# Redesigning a minibinder for an Actinomadura metalloprotease

The target is a metalloprotease from Actinomadura.

Target sequence: MRRTGRRTSRGRRTAWGGDGAVKVTVVRSGGFAGIRRRGEADSATDPMLARLAGRVDLSSVPPPGRIPDQFVYEIDIDGRHATVGEAQLSGPLRELVHHVLATGQPGG

Starting binder sequence: QPISAEDRRTFFRRLRRYIRRLMREAGDNPAALRALIRFGKRFFRRLARFNGNMSDAELIRLNREFRRLHREIQRLIERNRRRRQ

Predicted structure:
């Protein structure tokens, strides 16, 4: 009695567009002391980055208001740029920014 | 993560300038001057504990404390002005 099990290959999982390649740069400036802080992260070495960046829509971010000594964040995701004040830093954007500044390369 | 030595020097230079500005705004208001002196003593004691290793998180927290102090001084100056009218 002979029975051959055959696995059927239906396609590649990459067809779902999960390229996931992303680079993020964050620069925090302003504040009382005017000290700049830079972080750079790349999904090639940072496994959480693609998911965090995927939740962010930079086109919906309002520009910073005039708040004395607030921190201002300049954010670049694969060439898409936005500037955000500390007062508007919330939700998925805050999580991304905090992650990149905490774990990313400091820029030196 | 500690800030760089150059950033630390910039922080102290700006701190001194900012405290001078707050002292000018306080003028001869005794309550505002006492608040500023008390803050300065507490702040410099904290700096001594850093031993040169001020983290980015400490910088963010200190920025909030300075904004709070500035508002407190403005409230004390405004209260004193109203009492004199």
């Amino acid at each position: 009695m002979r029975r051959t099990g055959r696995r059927t290959s239906r396609g590649r999982r990459t067809a779902w567009g999960g390229d996931g390649a992303v680079k993020v740069t964050v620069v925090r400036s302003g504040g009382f002391a005017g000290i700049r802080r830079r972080g750079e992260a790349d999904s090639a070495t940072d496994p959480m980055l693609a998911r965090l960046a995927g939740r962010v829509d930079l086109s919906s971010v309002p520009p910073p208001g005039r708040i004395p000594d607030q921190f201002v964040y300049e954010i670049d995701i694969d060439g898409r740029h936005a500037t955000v004040g500390e007062a508007q830093l919330s939700g998925p954007l805050r999580e991304l920014v905090h992650h990149v500044l905490a774990t990313g390369q400091p820029g030196g | 993560q500690p800030i760089s030595a150059e950033d630390r020097r910039t922080f102290f230079r700006r701190l001194r300038r900012y405290i001078r500005r707050l002292m000018r705004e306080a003028g001869d208001n005794p309550a505002a001057l006492r608040a500023l002196i008390r803050f300065g003593k507490r702040f410099f004691r904290r700096l001594a504990r850093f031993n040169g290793n001020m983290s980015d998180a400490e910088l963010i927290r200190l920025n909030r404390e300075f904004r709070r102090l500035h508002r407190e001084i403005q409230r004390l100056i405004e209260r004193n002005r109203r009492r004199r009218q």

All structures and binding changes described here are computational predictions, not experimental observations.

## L59A

The binder's L59, on its third helix, rested against the target's I35. With alanine there, the design scored below the starting binder, which remained the baseline. No reliable bound arrangement emerged, though a lone methyl group was probably too short to replace leucine's hydrophobic contact.

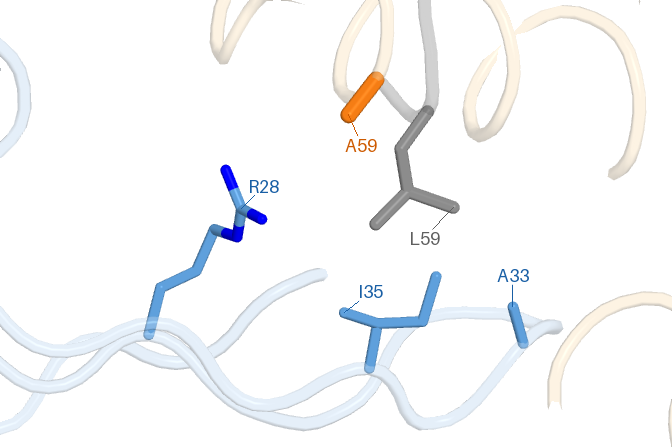
L59A near target R28, A33 and I35, with the old side chain gray, the new one orange and target residues blue. The close-ups each come from a single predicted structure, whose polar contacts are dashed; the text follows the consensus of the predictions, so the two can differ.

## L59V

Valine was tried next in place of the same leucine, next to target I35. The calculation disfavored this too, and the baseline stood. The binder's placement was again uncertain, so any loss of reach, at least on this background, was conjecture.

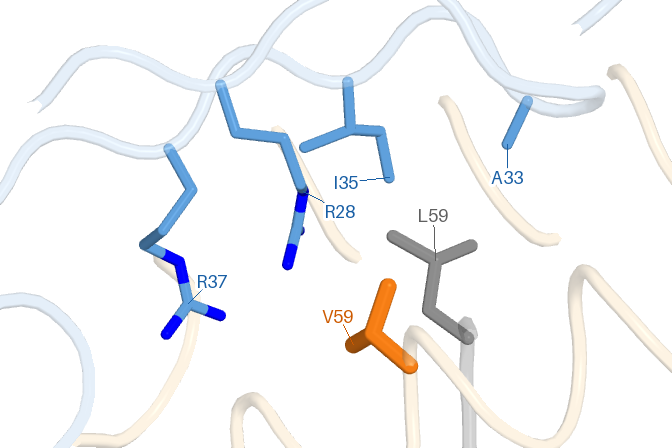
L59V with target R28, A33, I35 and R37.

## I60V

One position along, binder I60 leaned on target R28 and F71. Trimming it to valine scored above the baseline, and the substitution was kept. V60 retained F71 but no longer touched R28. Elsewhere, binder R67 reached target Q70, while binder F11 left target I35. The smaller side chain may have let the helix settle more comfortably.

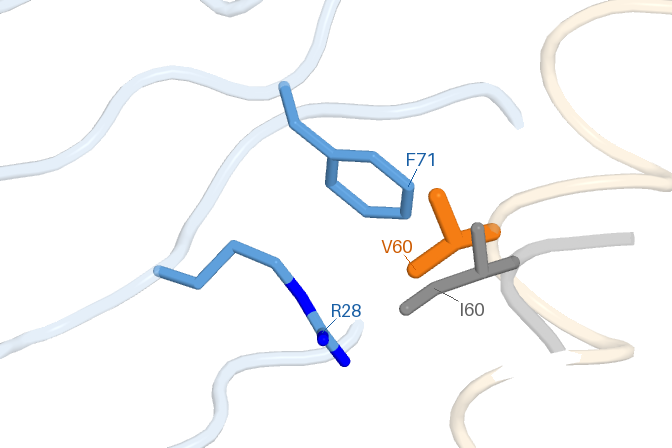
I60V beside target R28 and F71.

## Q1F and D56N

Binder Q1, at the N-terminus, only grazed target R37 and A102, whereas D56 on the third helix formed salt bridges with target R28 and R37. Changed together to phenylalanine and asparagine, they scored far below the baseline and were dropped. The model could not place this binder with confidence. Losing the negative charge was a plausible cause, but the pair could not establish it.

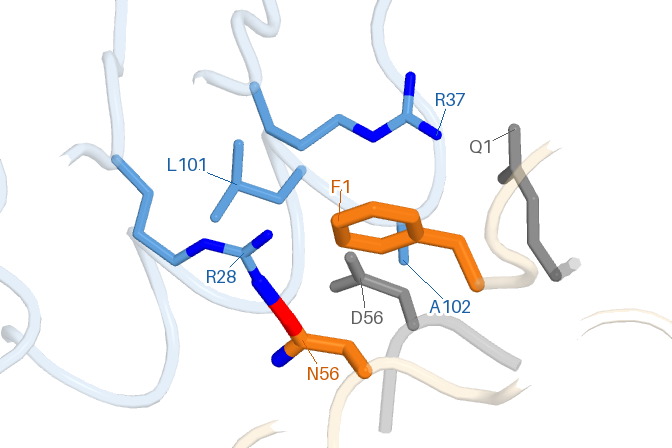
D56N and Q1F with target R28, R37, L101 and A102.

## Q74M

Q74, farther along the binder's third helix, had no lasting contact with the target. Methionine scored about level with the baseline and was not adopted. It found no steady partner either, so its hydrophobic side chain presumably had nothing to offer.

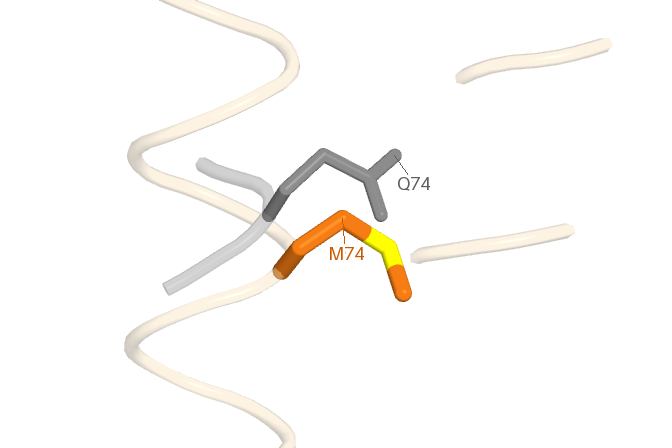
Q74M, with the old binder overlaid on the new pose and no target residue near enough to draw.

## Y18R and S55T

Y18, on the binder's first helix, lay against target F32, while the binder's loop residue S55 made no consistent contact. The calculation strongly favored replacing them with arginine and threonine, and both joined the baseline.

R18 still touched F32 and added a salt bridge to target D69, while T55 stayed out of the interface. Binder F11 also regained target I35, and binder R67 hydrogen-bonded to the backbone of target P68. Arginine can lay its long stem on a ring while its tip pairs with an acid, an appealing explanation, but neither substitution was tested alone.

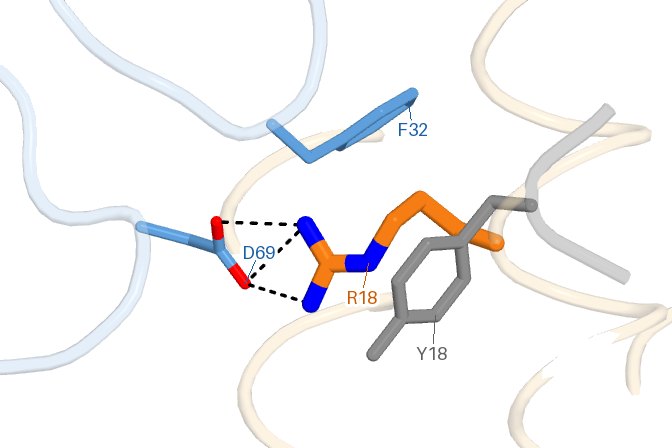
Y18R with target F32 and D69.

## L15P and R67E

Binder L15, in the first helix, touched target F32. Binder R67, in the third, lay along target D69 and Q70, hydrogen-bonded to the P68 backbone and paired with E86. With proline and glutamate in their places, the design scored far below the baseline and was discarded.

P15 contacted target F32 and A33, but E67 merely brushed D69. Binder R14 lost its hydrogen bond to the target's A33 backbone, and binder F43 met F32. Proline disrupts helices, and glutamate put a negative charge near two target acids, so either could have been responsible.

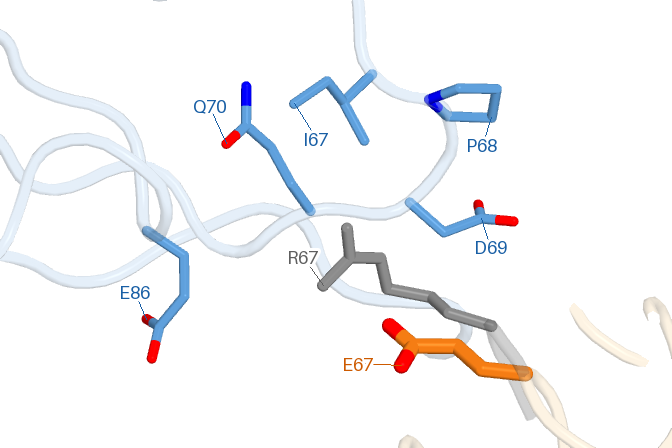
R67E among target I67, P68, D69, Q70 and E86.

## D56N

This design changed only binder D56, the partner of target R28 and R37, to its neutral counterpart. It was disfavored, leaving the baseline unchanged. N56 hydrogen-bonded to R28 and still touched R37, but both salt bridges were gone. Since the two side chains are nearly the same shape, charge was probably what mattered.

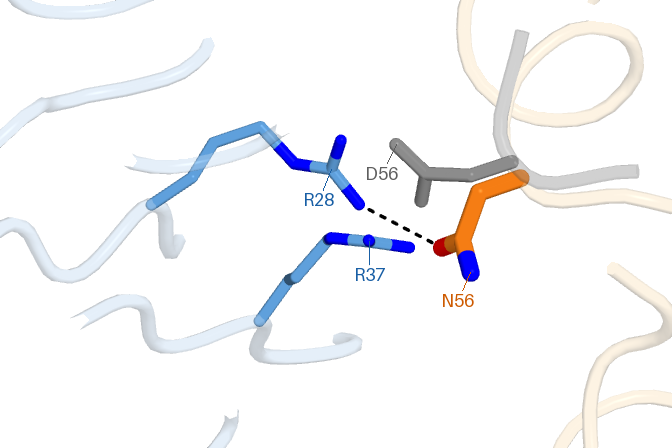
D56N facing target R28 and R37.

## R67Y

Tyrosine replaced binder R67, which engaged target P68, D69, Q70 and E86. The result fell far below the baseline and was set aside. Y67 gave up all those partners and touched only the target's I67, while binder L59 lost a contact with target F71. A bulky, rigid ring may have fitted poorly against this loop.

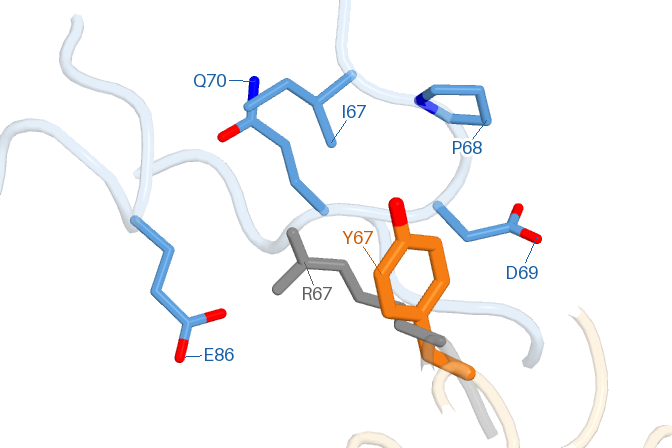
R67Y with target I67, P68, D69, Q70 and E86.

## L59V on the updated baseline

Binder L59 now touched both I35 and F71 of the target, and was again shortened to valine. This time the design scored about the same as the baseline, which kept its leucine. V59 only skimmed target R28 and F71. The contacts did not explain this tolerance, though the substitutions adopted since the earlier attempt may have made the interface less dependent on L59.

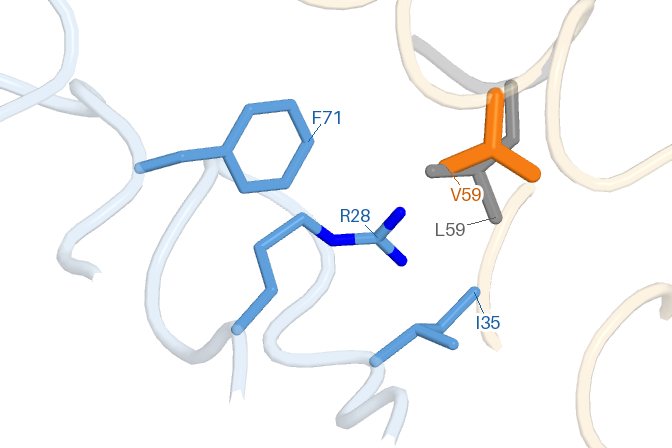
L59V near target R28, I35 and F71.

## F11V

On the binder's first helix, F11 spread across target F32, A33 and I35. Valine was favored by the calculation and entered the baseline.

V11 touched only F32, and binder L62 now reached that ring too. Several binder contacts disappeared: L59 with target F71, R64 with target E86, and R67 with the target's P68 backbone. Removing bulk may have let F32 nestle better between the helices, though the contacts alone did not account for the gain.

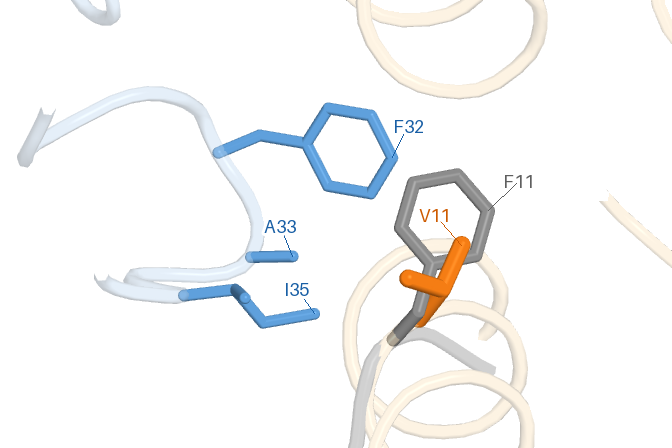
F11V beside target F32, A33 and I35.

## P2Q and R14K

Binder P2 sat in the N-terminal loop without a steady partner, and first-helix R14 rested on target F32 and A33. Glutamine and lysine at these positions left the design roughly tied with the baseline, and neither was retained. Q2 stayed clear of the target, while K14 kept both contacts.

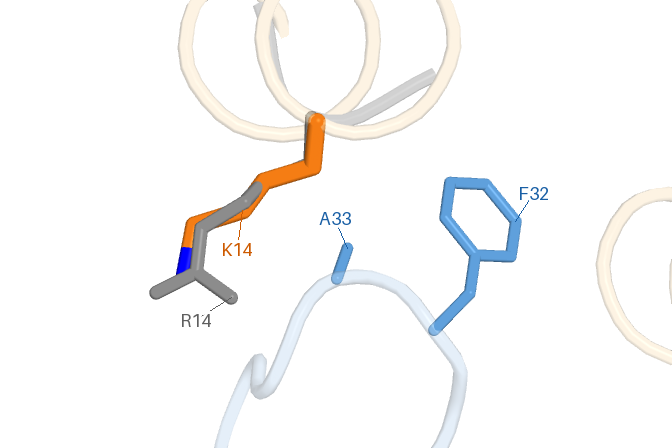
R14K, from the design with P2Q, beside target F32 and A33.

## R14K

Lysine alone then replaced binder R14, against target F32 and A33. The calculation had no real preference, so arginine stayed. K14 again touched both residues, suggesting that the long stem shared by these side chains mattered more than the form of the tip.

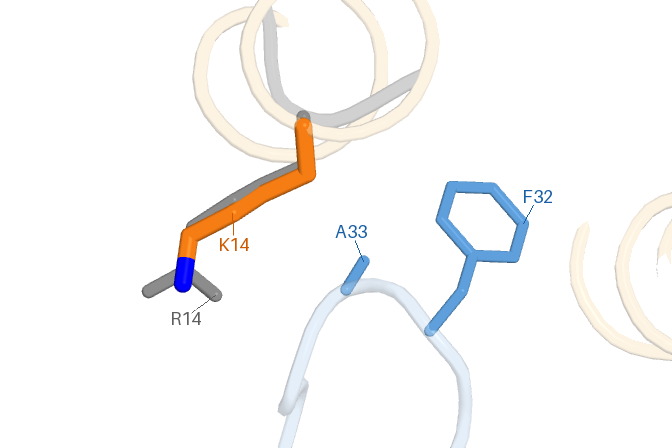
R14K with target F32 and A33.

## R67V

Binder R67, still lying on target D69 and Q70 and paired with E86, became valine. The design scored on a par with the baseline and was not carried forward.

V67 kept D69 and Q70, and binder R64 took over the salt bridge to E86. Binder F66 also reached target D69, and binder H70 reached target P68. Position 67 therefore did not seem to require a positive charge. Unlike tyrosine, valine preserved the loop contacts, and neighbors may have made up the rest.

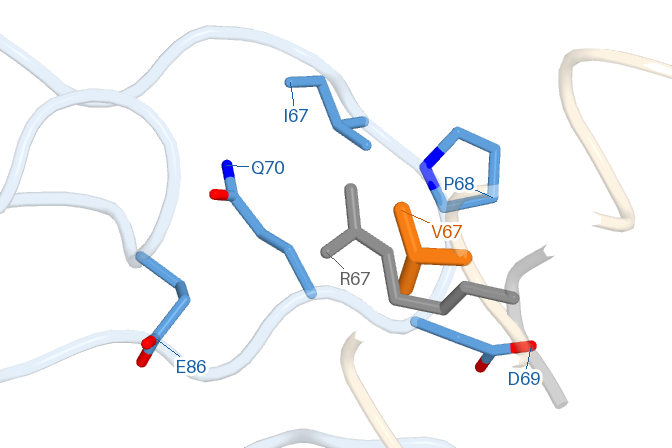
R67V among target I67, P68, D69, Q70 and E86.

## S4T

S4, in the binder's N-terminal loop, had no stable target contact. Threonine was neither favored nor disfavored, and serine remained. T4 also lay outside the interface, where an extra methyl group would be expected to matter little.

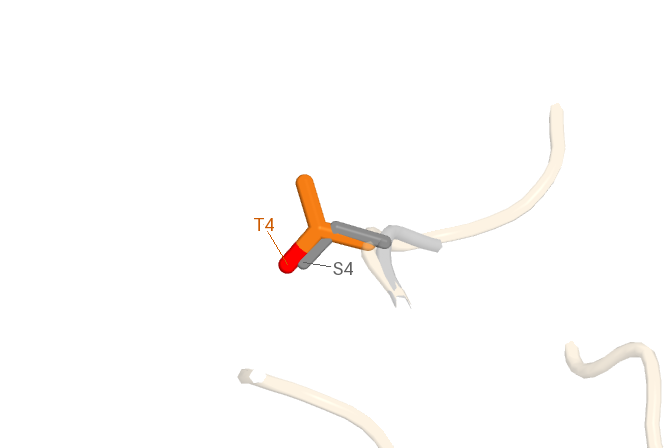
S4T, with no target residue close enough to show.

## F66W

Binder F66, on the third helix, pressed against target F32. Enlarging it to tryptophan scored about even, so the baseline held. W66 kept F32 and both touched and hydrogen-bonded to target D69, while binder R18 regained contact with F32. The larger ring apparently fitted, but the added contacts brought no predicted benefit.

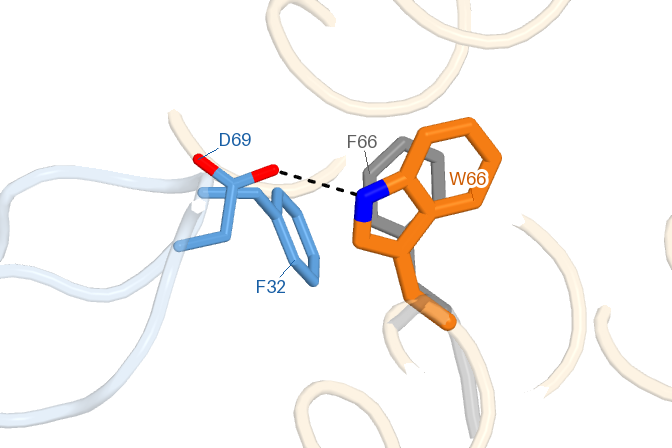
F66W with target F32 and D69.

## L59V and L62K

Two leucines on the binder's third helix changed together: L59, against target I35, became valine, and L62, against target F32, became lysine. The calculation strongly disfavored the pair, and both were rejected.

V59 had no steady contact, and K62 scarcely reached F32. Because L59V had been tolerated on a recent baseline, a charge intruding on the hydrophobic cluster was the likelier problem. However, L62K was never tested alone, and F11V had since changed the surroundings.

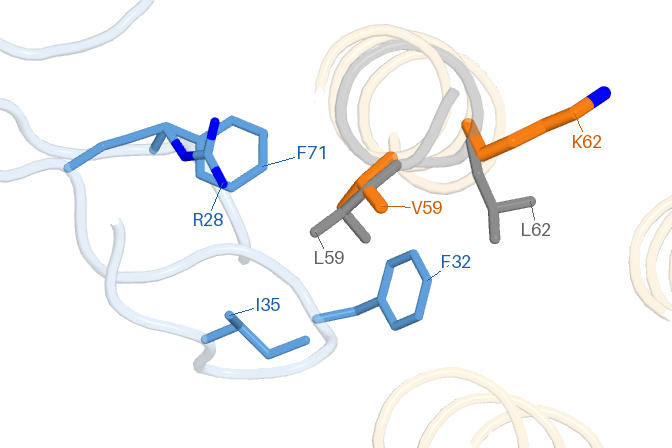
L59V and L62K with target R28, F32, I35 and F71.

## R17E

R17, on the binder's first helix, had no regular target partner. Reversing its charge with glutamate scored much like the baseline, which was retained. E17 likewise made no lasting contact, probably leaving its charge of little consequence, although binder R14 gained a hydrogen bond to the backbone of target F32.

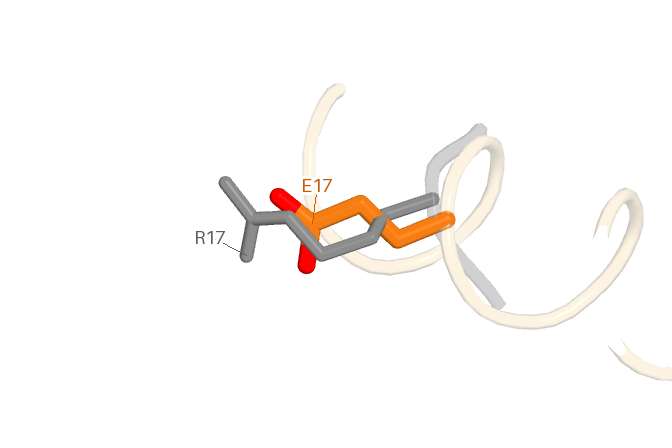
R17E, with no target residue within drawing distance.

## What the predictions favor for this target

The best design carried F11V, Y18R, S55T and I60V. It scored far above the starting binder, with a confidently predicted interface.

Best design: QPISAEDRRTVFRRLRRRIRRLMREAGDNPAALRALIRFGKRFFRRLARFNGNMTDAELVRLNREFRRLHREIQRLIERNRRRRQ

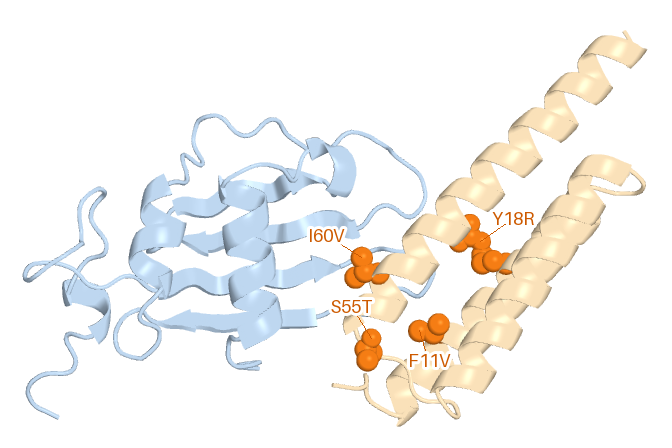
The complete final complex, with the target pale blue, the binder pale orange and side chains that differ from the start as orange spheres.

The predictions favor a mostly hydrophobic cradle for target F32, built from binder V11, L15, L62, F66 and the stem of R14. Binder N63, never varied, touches target G31, F32 and F71 and hydrogen-bonds to the backbone at F32 and D69. Binder D7 and L59 cover target I35, and V60 meets target F71. More bulk is not necessarily useful: valine was preferred at binder positions 11 and 60, and tryptophan at 66 added nothing. Leucine remains the safer choice at 59.

Around this core, the predictions favor complementary charges. Binder position 56 wants an acid facing target R28 and R37, and arginine at 18 pairs with target D69, though its benefit was seen only alongside S55T. Position 67 accepts arginine or valine against target D69 and Q70, and position 14 accepts arginine or lysine.

The calculations argue against neutralizing binder D56 or placing tyrosine at 67. Proline at 15, glutamate at 67 and lysine at 62 are also best avoided, although each was tested only in a pair.